Researcher: The target is a thioredoxin family protein: MIGWTASLIIQVAFLSSFNSSYQKAFDQAEKEGKPLLVLVGADWCPGCRTMKDEKIPELERDGGLEQVVFATVNTDEKPELSKRLLRGNSIPQLVLFVHNGESWRRFQLTGVHEPGSIRQFIRKQVARARAGSDESSESDDGT
The starting binder is a nanobody: DVQLQASGGGSVQAGGSLRLSCVASQNVSSFSLMGWYRQVPGSQRERVALILLNVLDYAGSVEGRFTISRDNAKNSIYLQMNNLKPEDSAVYYCRALRSRDYWGQGTQVTVSS

This is the structural model for those sequences.
């Protein structure tokens, strides 16, 4: 069907609706002064699909991604970058980078989570990073 | 106010190796991004290898062949380039980002077939 061809073109554009470049997403986060939130996962992974196709889109519709720059990293497409972003072997993971005015702090959330839980993770860790928690500052010194 | 000095370029035959250096005038551990880009005349600069939020990030075309490293004591980053191909011929620029974007003057790499 010719209409399906036009629909595929639209779907290809929406397949890339989230930024899939770690470097470009970081550049945008720096420019906008926002935290960087990265979802690491694989297309074959049911929990990863739930996060990418259901929970994150719901969070976005509710405005929960407005305070961050969001990106995805696919473990099959970029296995070595994924290994460096993951802590442990399980997927999906959310990696949150927050600049506290002096350095970038890194926080991790493993597994499938509801939009409200993801929102609270972002809010809590942004607040914690900007309050100067000592336990997290050591992981940020390498930037 | 931050100055970056790139060096180590040259001419090599395909399959050869080069090591690029970039010396910063300030502490390299303070930058959220340091790394290498390259440019062929008439094209945009493209990412090669970065230390980005302390995570190594390589272009797919150089993964496994190039290695970026950092020496904080010498305020330097390095790019070890192995198994060079003619497609790797370009001017290589180092970049550093903190609150502002800083670029080195570039160093030419030429790989002959």
Where does it sit?

Modeller: Against the target's helical residues Y22, Q23, F26, E30 and R84, and strand residues F97 and W104. Numbering is sequential along each chain, not by an antibody scheme. All structures and binding effects here are computed, not measured.

Researcher: What do the binder substitutions L52M and L56G do?

Modeller: In CDR2, L52 contacts target Y22, Q23 and F26, while L56 lies against target R84 and makes a backbone hydrogen bond to it. The pair is expected to reduce affinity sharply. No reliable pose emerges, perhaps because the loop depends on the shape of these leucines.

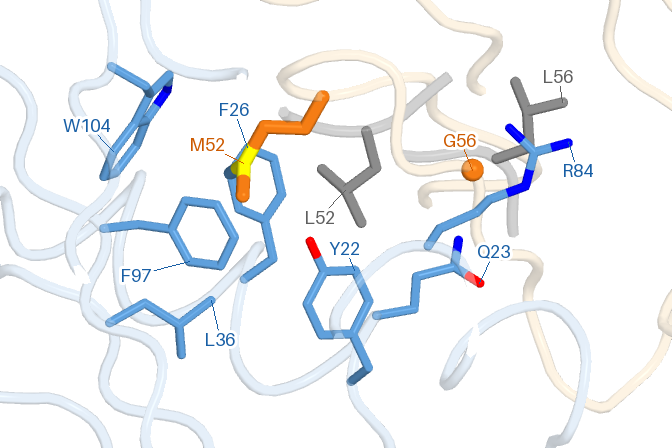
L52M and L56G near target Y22, F26 and R84, with old side chains gray, new ones orange and target residues blue. Only one of the repeated predictions is pictured each time, with dashes for its possible hydrogen bonds; the discussion ignores those that don't recur across predictions.

Researcher: Back on the starting binder, what about S29E with N54R?

Modeller: S29 in CDR1 has no steady partner, and N54 in CDR2 only grazes target T143. The modelled interface deteriorates greatly. The binder's placement becomes uncertain, which those sparse contacts don't explain.

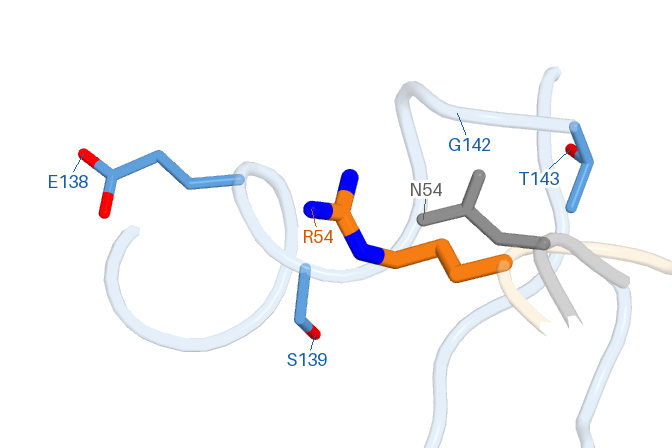
N54R, overlaid on the earlier pose, near target E138 and T143.

Researcher: What about L33Y and D101S?

Modeller: L33 in CDR1 rests on target F26; D101 in CDR3 makes no lasting contact. This design is expected to enhance affinity and becomes the best design so far. Y33 still meets F26, but the pose shifts: binder S32 and R47 gain hydrogen bonds to the backbones of target W104 and Q23, respectively, while L52 loses its bond to target Y22. Aromatic pairing with F26 may help, though neither substitution is isolated.

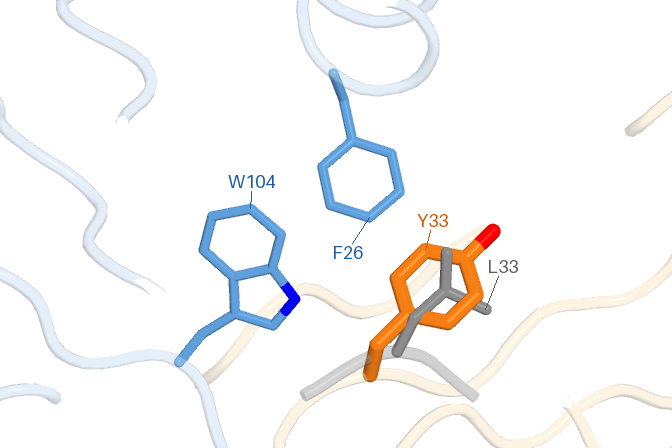
L33Y beside target F26 and W104, with the old binder overlaid on the new pose.

Researcher: Carrying those forward, what do S32D and N54Y do?

Modeller: S32 in CDR1 touches target S103 and bonds to the W104 backbone; N54 now brushes target R84, D140 and D141. The pair is expected to reduce affinity steeply. There is no dependable pose, possibly because that bond needs serine's small hydroxyl side chain.

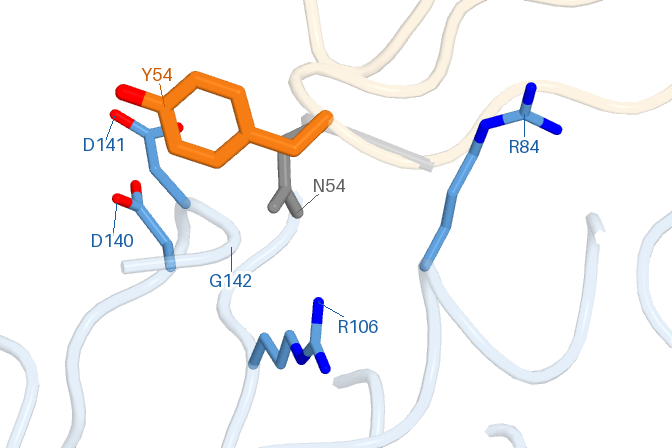
N54Y, overlaid on the earlier pose, near target R84, D140 and D141.

Researcher: How about L53A with L97Y?

Modeller: L53 in CDR2 lies against target F97, W104, R105 and R106, and L97 in CDR3 against target E30. The modelled interface deteriorates severely, leaving no clear placement. Alanine may be too small to cover the aromatic patch, or tyrosine may fit poorly beside E30.

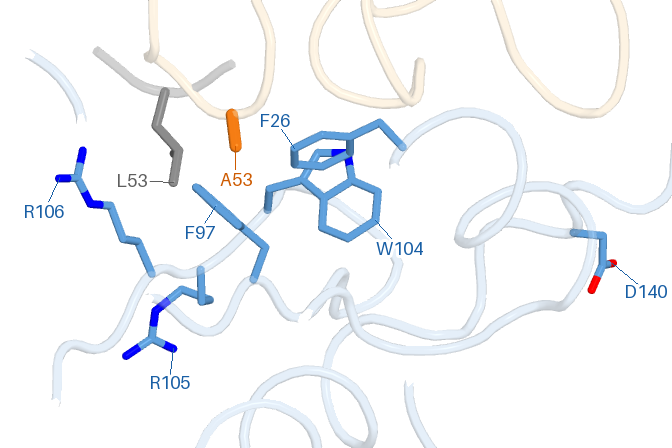
L53A near target F97, W104 and R106.

Researcher: And S32V with R98G?

Modeller: S32 bonds to target W104. R98 in CDR3 forms a salt bridge with target E102 and a backbone hydrogen bond to target H99. This design is expected to reduce affinity greatly, and its pose is uncertain. Losing the hydroxyl, the positive charge or both could be responsible.

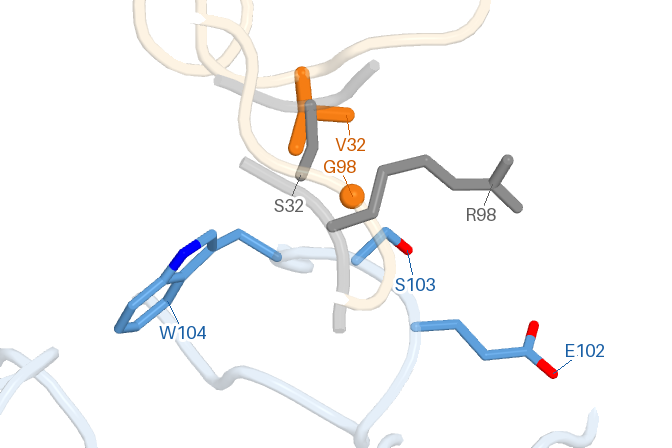
S32V and R98G near target E102, S103 and W104.

Researcher: What happens with L53Y and L97N?

Modeller: These again replace the leucines on the target's strands and E30. The modelled interface deteriorates badly, with the pose unresolved. Tyrosine might crowd the patch, but losing binder L97 could itself be the cost.

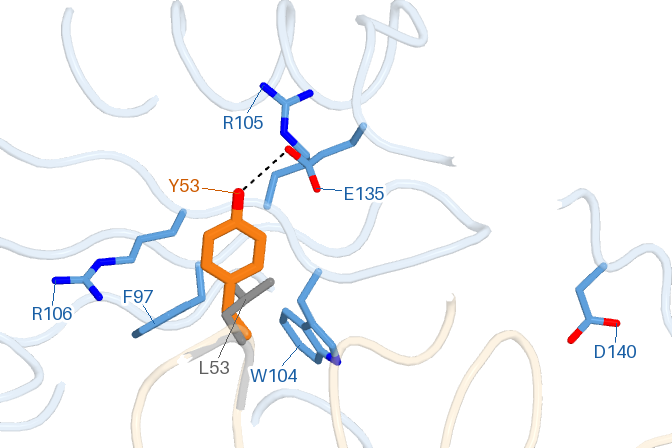
L53Y near target F97, W104 and R106.

Researcher: What about L52I and V55Y?

Modeller: L52 now nestles against target F26, F97 and W104, while V55, also in CDR2, meets target Y22, R84 and L85. Together the substitutions are expected to reduce affinity substantially. No trustworthy pose remains, suggesting that this snug surface may not accept different branching or a large ring.

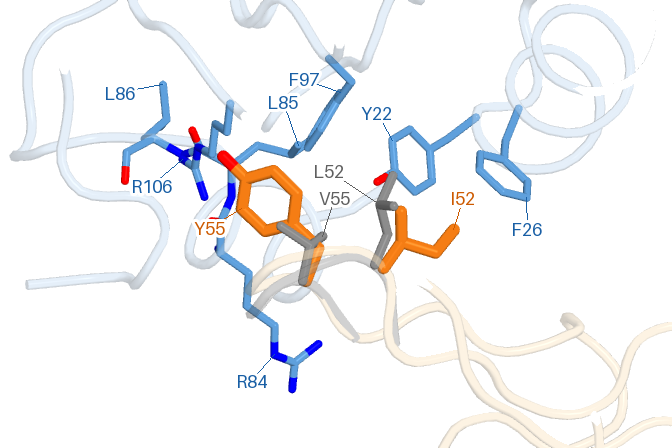
V55Y and L52I, overlaid on the earlier pose, near target Y22, F26, L85 and F97.

Researcher: And L53I with R95G?

Modeller: L53 covers the target's strands, and R95 in CDR3 forms a salt bridge with target E30. The modelled interface deteriorates greatly, and the binder has no settled position. Glycine cannot make that bridge, a plausible cause, although isoleucine's shape may contribute.

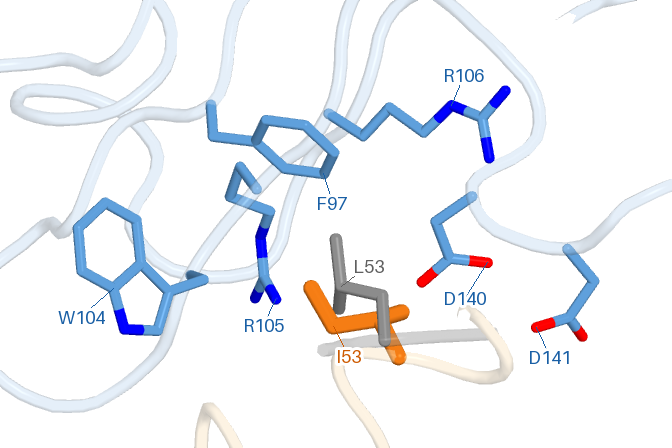
L53I, overlaid on the earlier pose, near target F97, W104 and R106.

Researcher: What does Y33L do alongside L56P?

Modeller: Y33 rests on target F26, and L56 on target R84. This pair is expected to reduce affinity sharply. Both new residues keep those contacts, including the backbone bond to R84, but the pose shifts. Binder S32 loses target S103 and its bond to W104, and L52 trades target F97 for Y22. Tyrosine may help position the binder, though proline could also disturb it.

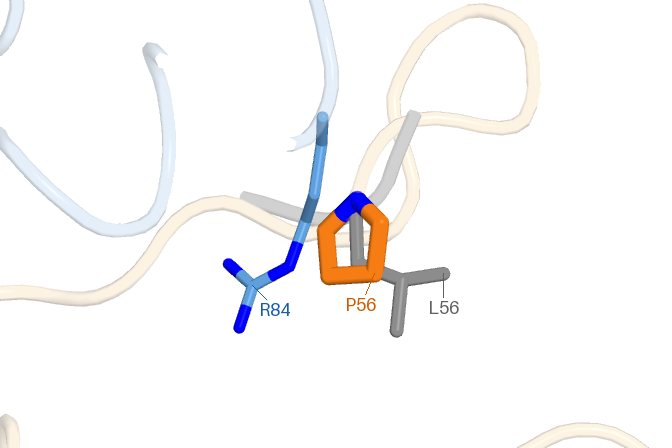
L56P beside target R84.

Researcher: And Y33L with N54G?

Modeller: Y33 contacts target F26, whereas N54 only skims target R84, D140 and D141. Here the modelled interface deteriorates severely, without a reliable pose. The missing ring or a more flexible CDR2 might account for it.

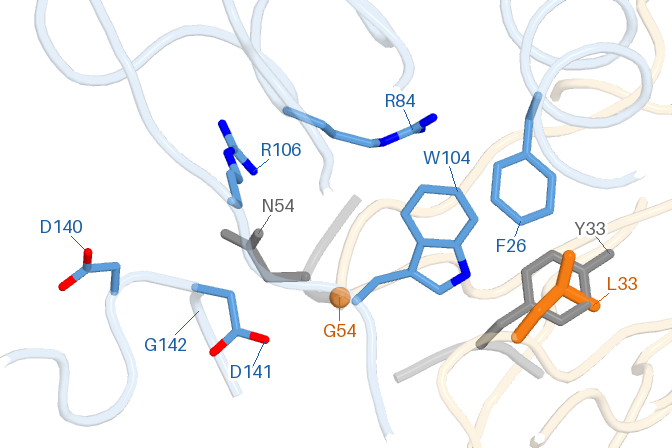
Y33L and N54G near target F26, R84 and W104.

Researcher: How about L53V with N54S?

Modeller: L53 touches target F97, W104, R105 and R106, while N54 makes only those glancing contacts. The modelled interface improves, making this the best design so far. V53 keeps all but R105, S54 has no regular partner, and binder V55 gains contact with target F97. Slightly smaller side chains may let CDR2 settle closer, but neither substitution can be credited alone.

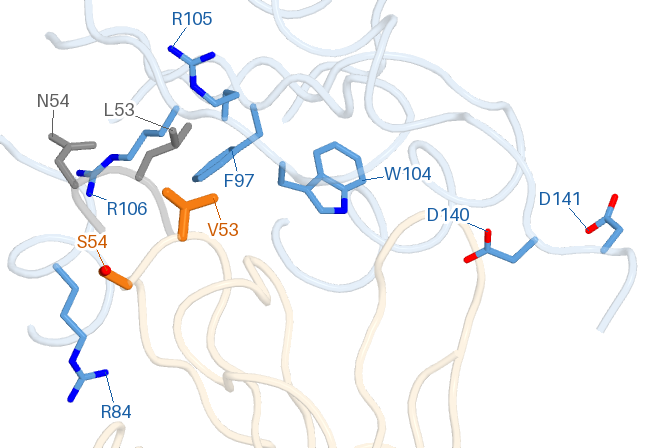
L53V and N54S near target R84, F97, W104 and R106.

Researcher: With those kept too, what do Y33L and L56I do?

Modeller: They replace the residues facing target F26 and R84. The design is expected to reduce affinity greatly, and its placement is unclear. Losing tyrosine is again a suspect, though isoleucine may also fit poorly against R84.

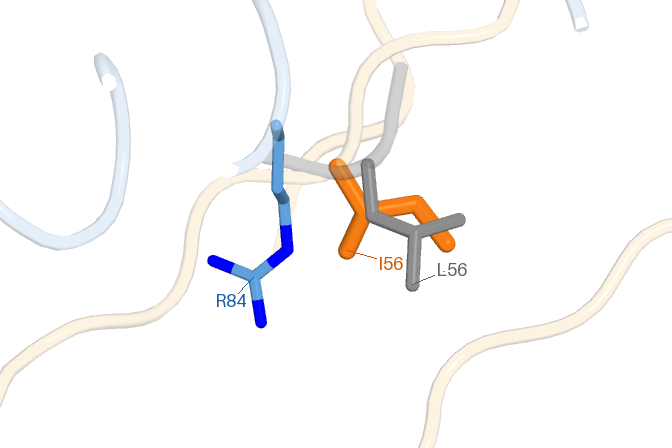
L56I beside target R84.

Researcher: What about L50E and L97P?

Modeller: L50 in CDR2 lies against target Q23, and L97 against target E30. The modelled interface deteriorates drastically, leaving no credible pose. Glutamate may bury a charge unfavorably, and proline may distort CDR3.

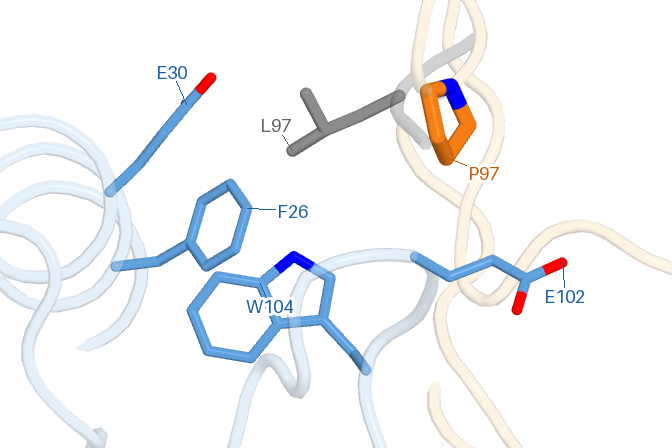
L97P, overlaid on the earlier pose, near target F26, E30 and W104.

Researcher: And Y33L with V53L?

Modeller: Y33 meets target F26, and V53 meets target F97, W104 and R106. Restoring both leucines is expected to reduce affinity by a large margin. L33 adds target W104 and L53 regains R105, but binder R47 loses a hydrogen bond to target Q23, L50 trades Q23 for F26, and L56 loses its bond to target R84. Those losses may outweigh the gains, which include a salt bridge from binder E63 to target K78.

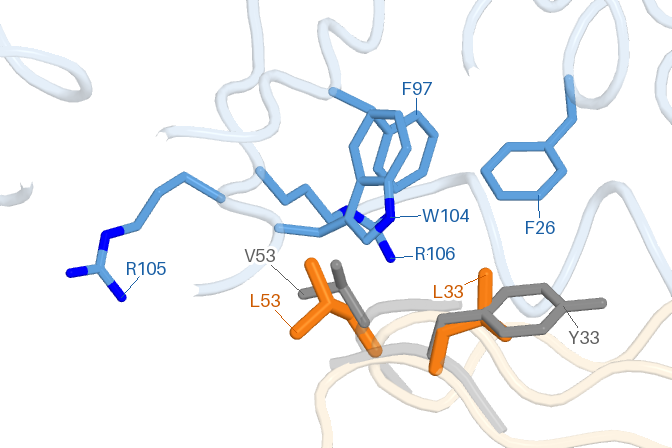
V53L and Y33L near target F26, F97, W104 and R105.

Researcher: Which design is best overall?

Modeller: The one carrying L33Y, L53V, N54S and D101S: DVQLQASGGGSVQAGGSLRLSCVASQNVSSFSYMGWYRQVPGSQRERVALILVSVLDYAGSVEGRFTISRDNAKNSIYLQMNNLKPEDSAVYYCRALRSRSYWGQGTQVTVSS
Its interface is confidently modelled, and the combined substitutions are expected to enhance affinity greatly over the start.

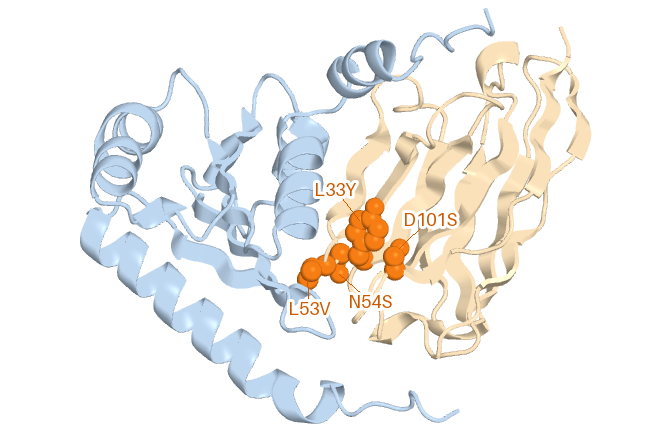
The final complex, with the target pale blue, the binder pale orange and the substituted side chains as orange spheres.

Researcher: What does this target want from a binder?

Modeller: The predictions favor hydrophobic cover for target F26, F97 and W104: tyrosine at binder position 33, leucine at 52, and compact valines at 53 and 55, with a small serine between them. Binder leucines 50, 56 and 97 lie against target Q23, R84 and E30, respectively.

Around that core, they favor polar anchors. Binder S32 bonds to the target W104 backbone, and binder R47, D57 and the Y58 backbone bond to target Q23. Binder arginines 47, 95 and 98 pair with target D27, E30 and E102.

They disfavor returning to leucine at binder position 33, replacing S32 or those leucines, removing the CDR3 arginines, and placing bulky residues at 53 to 55. Because substitutions come in pairs, each single-position preference remains an inference.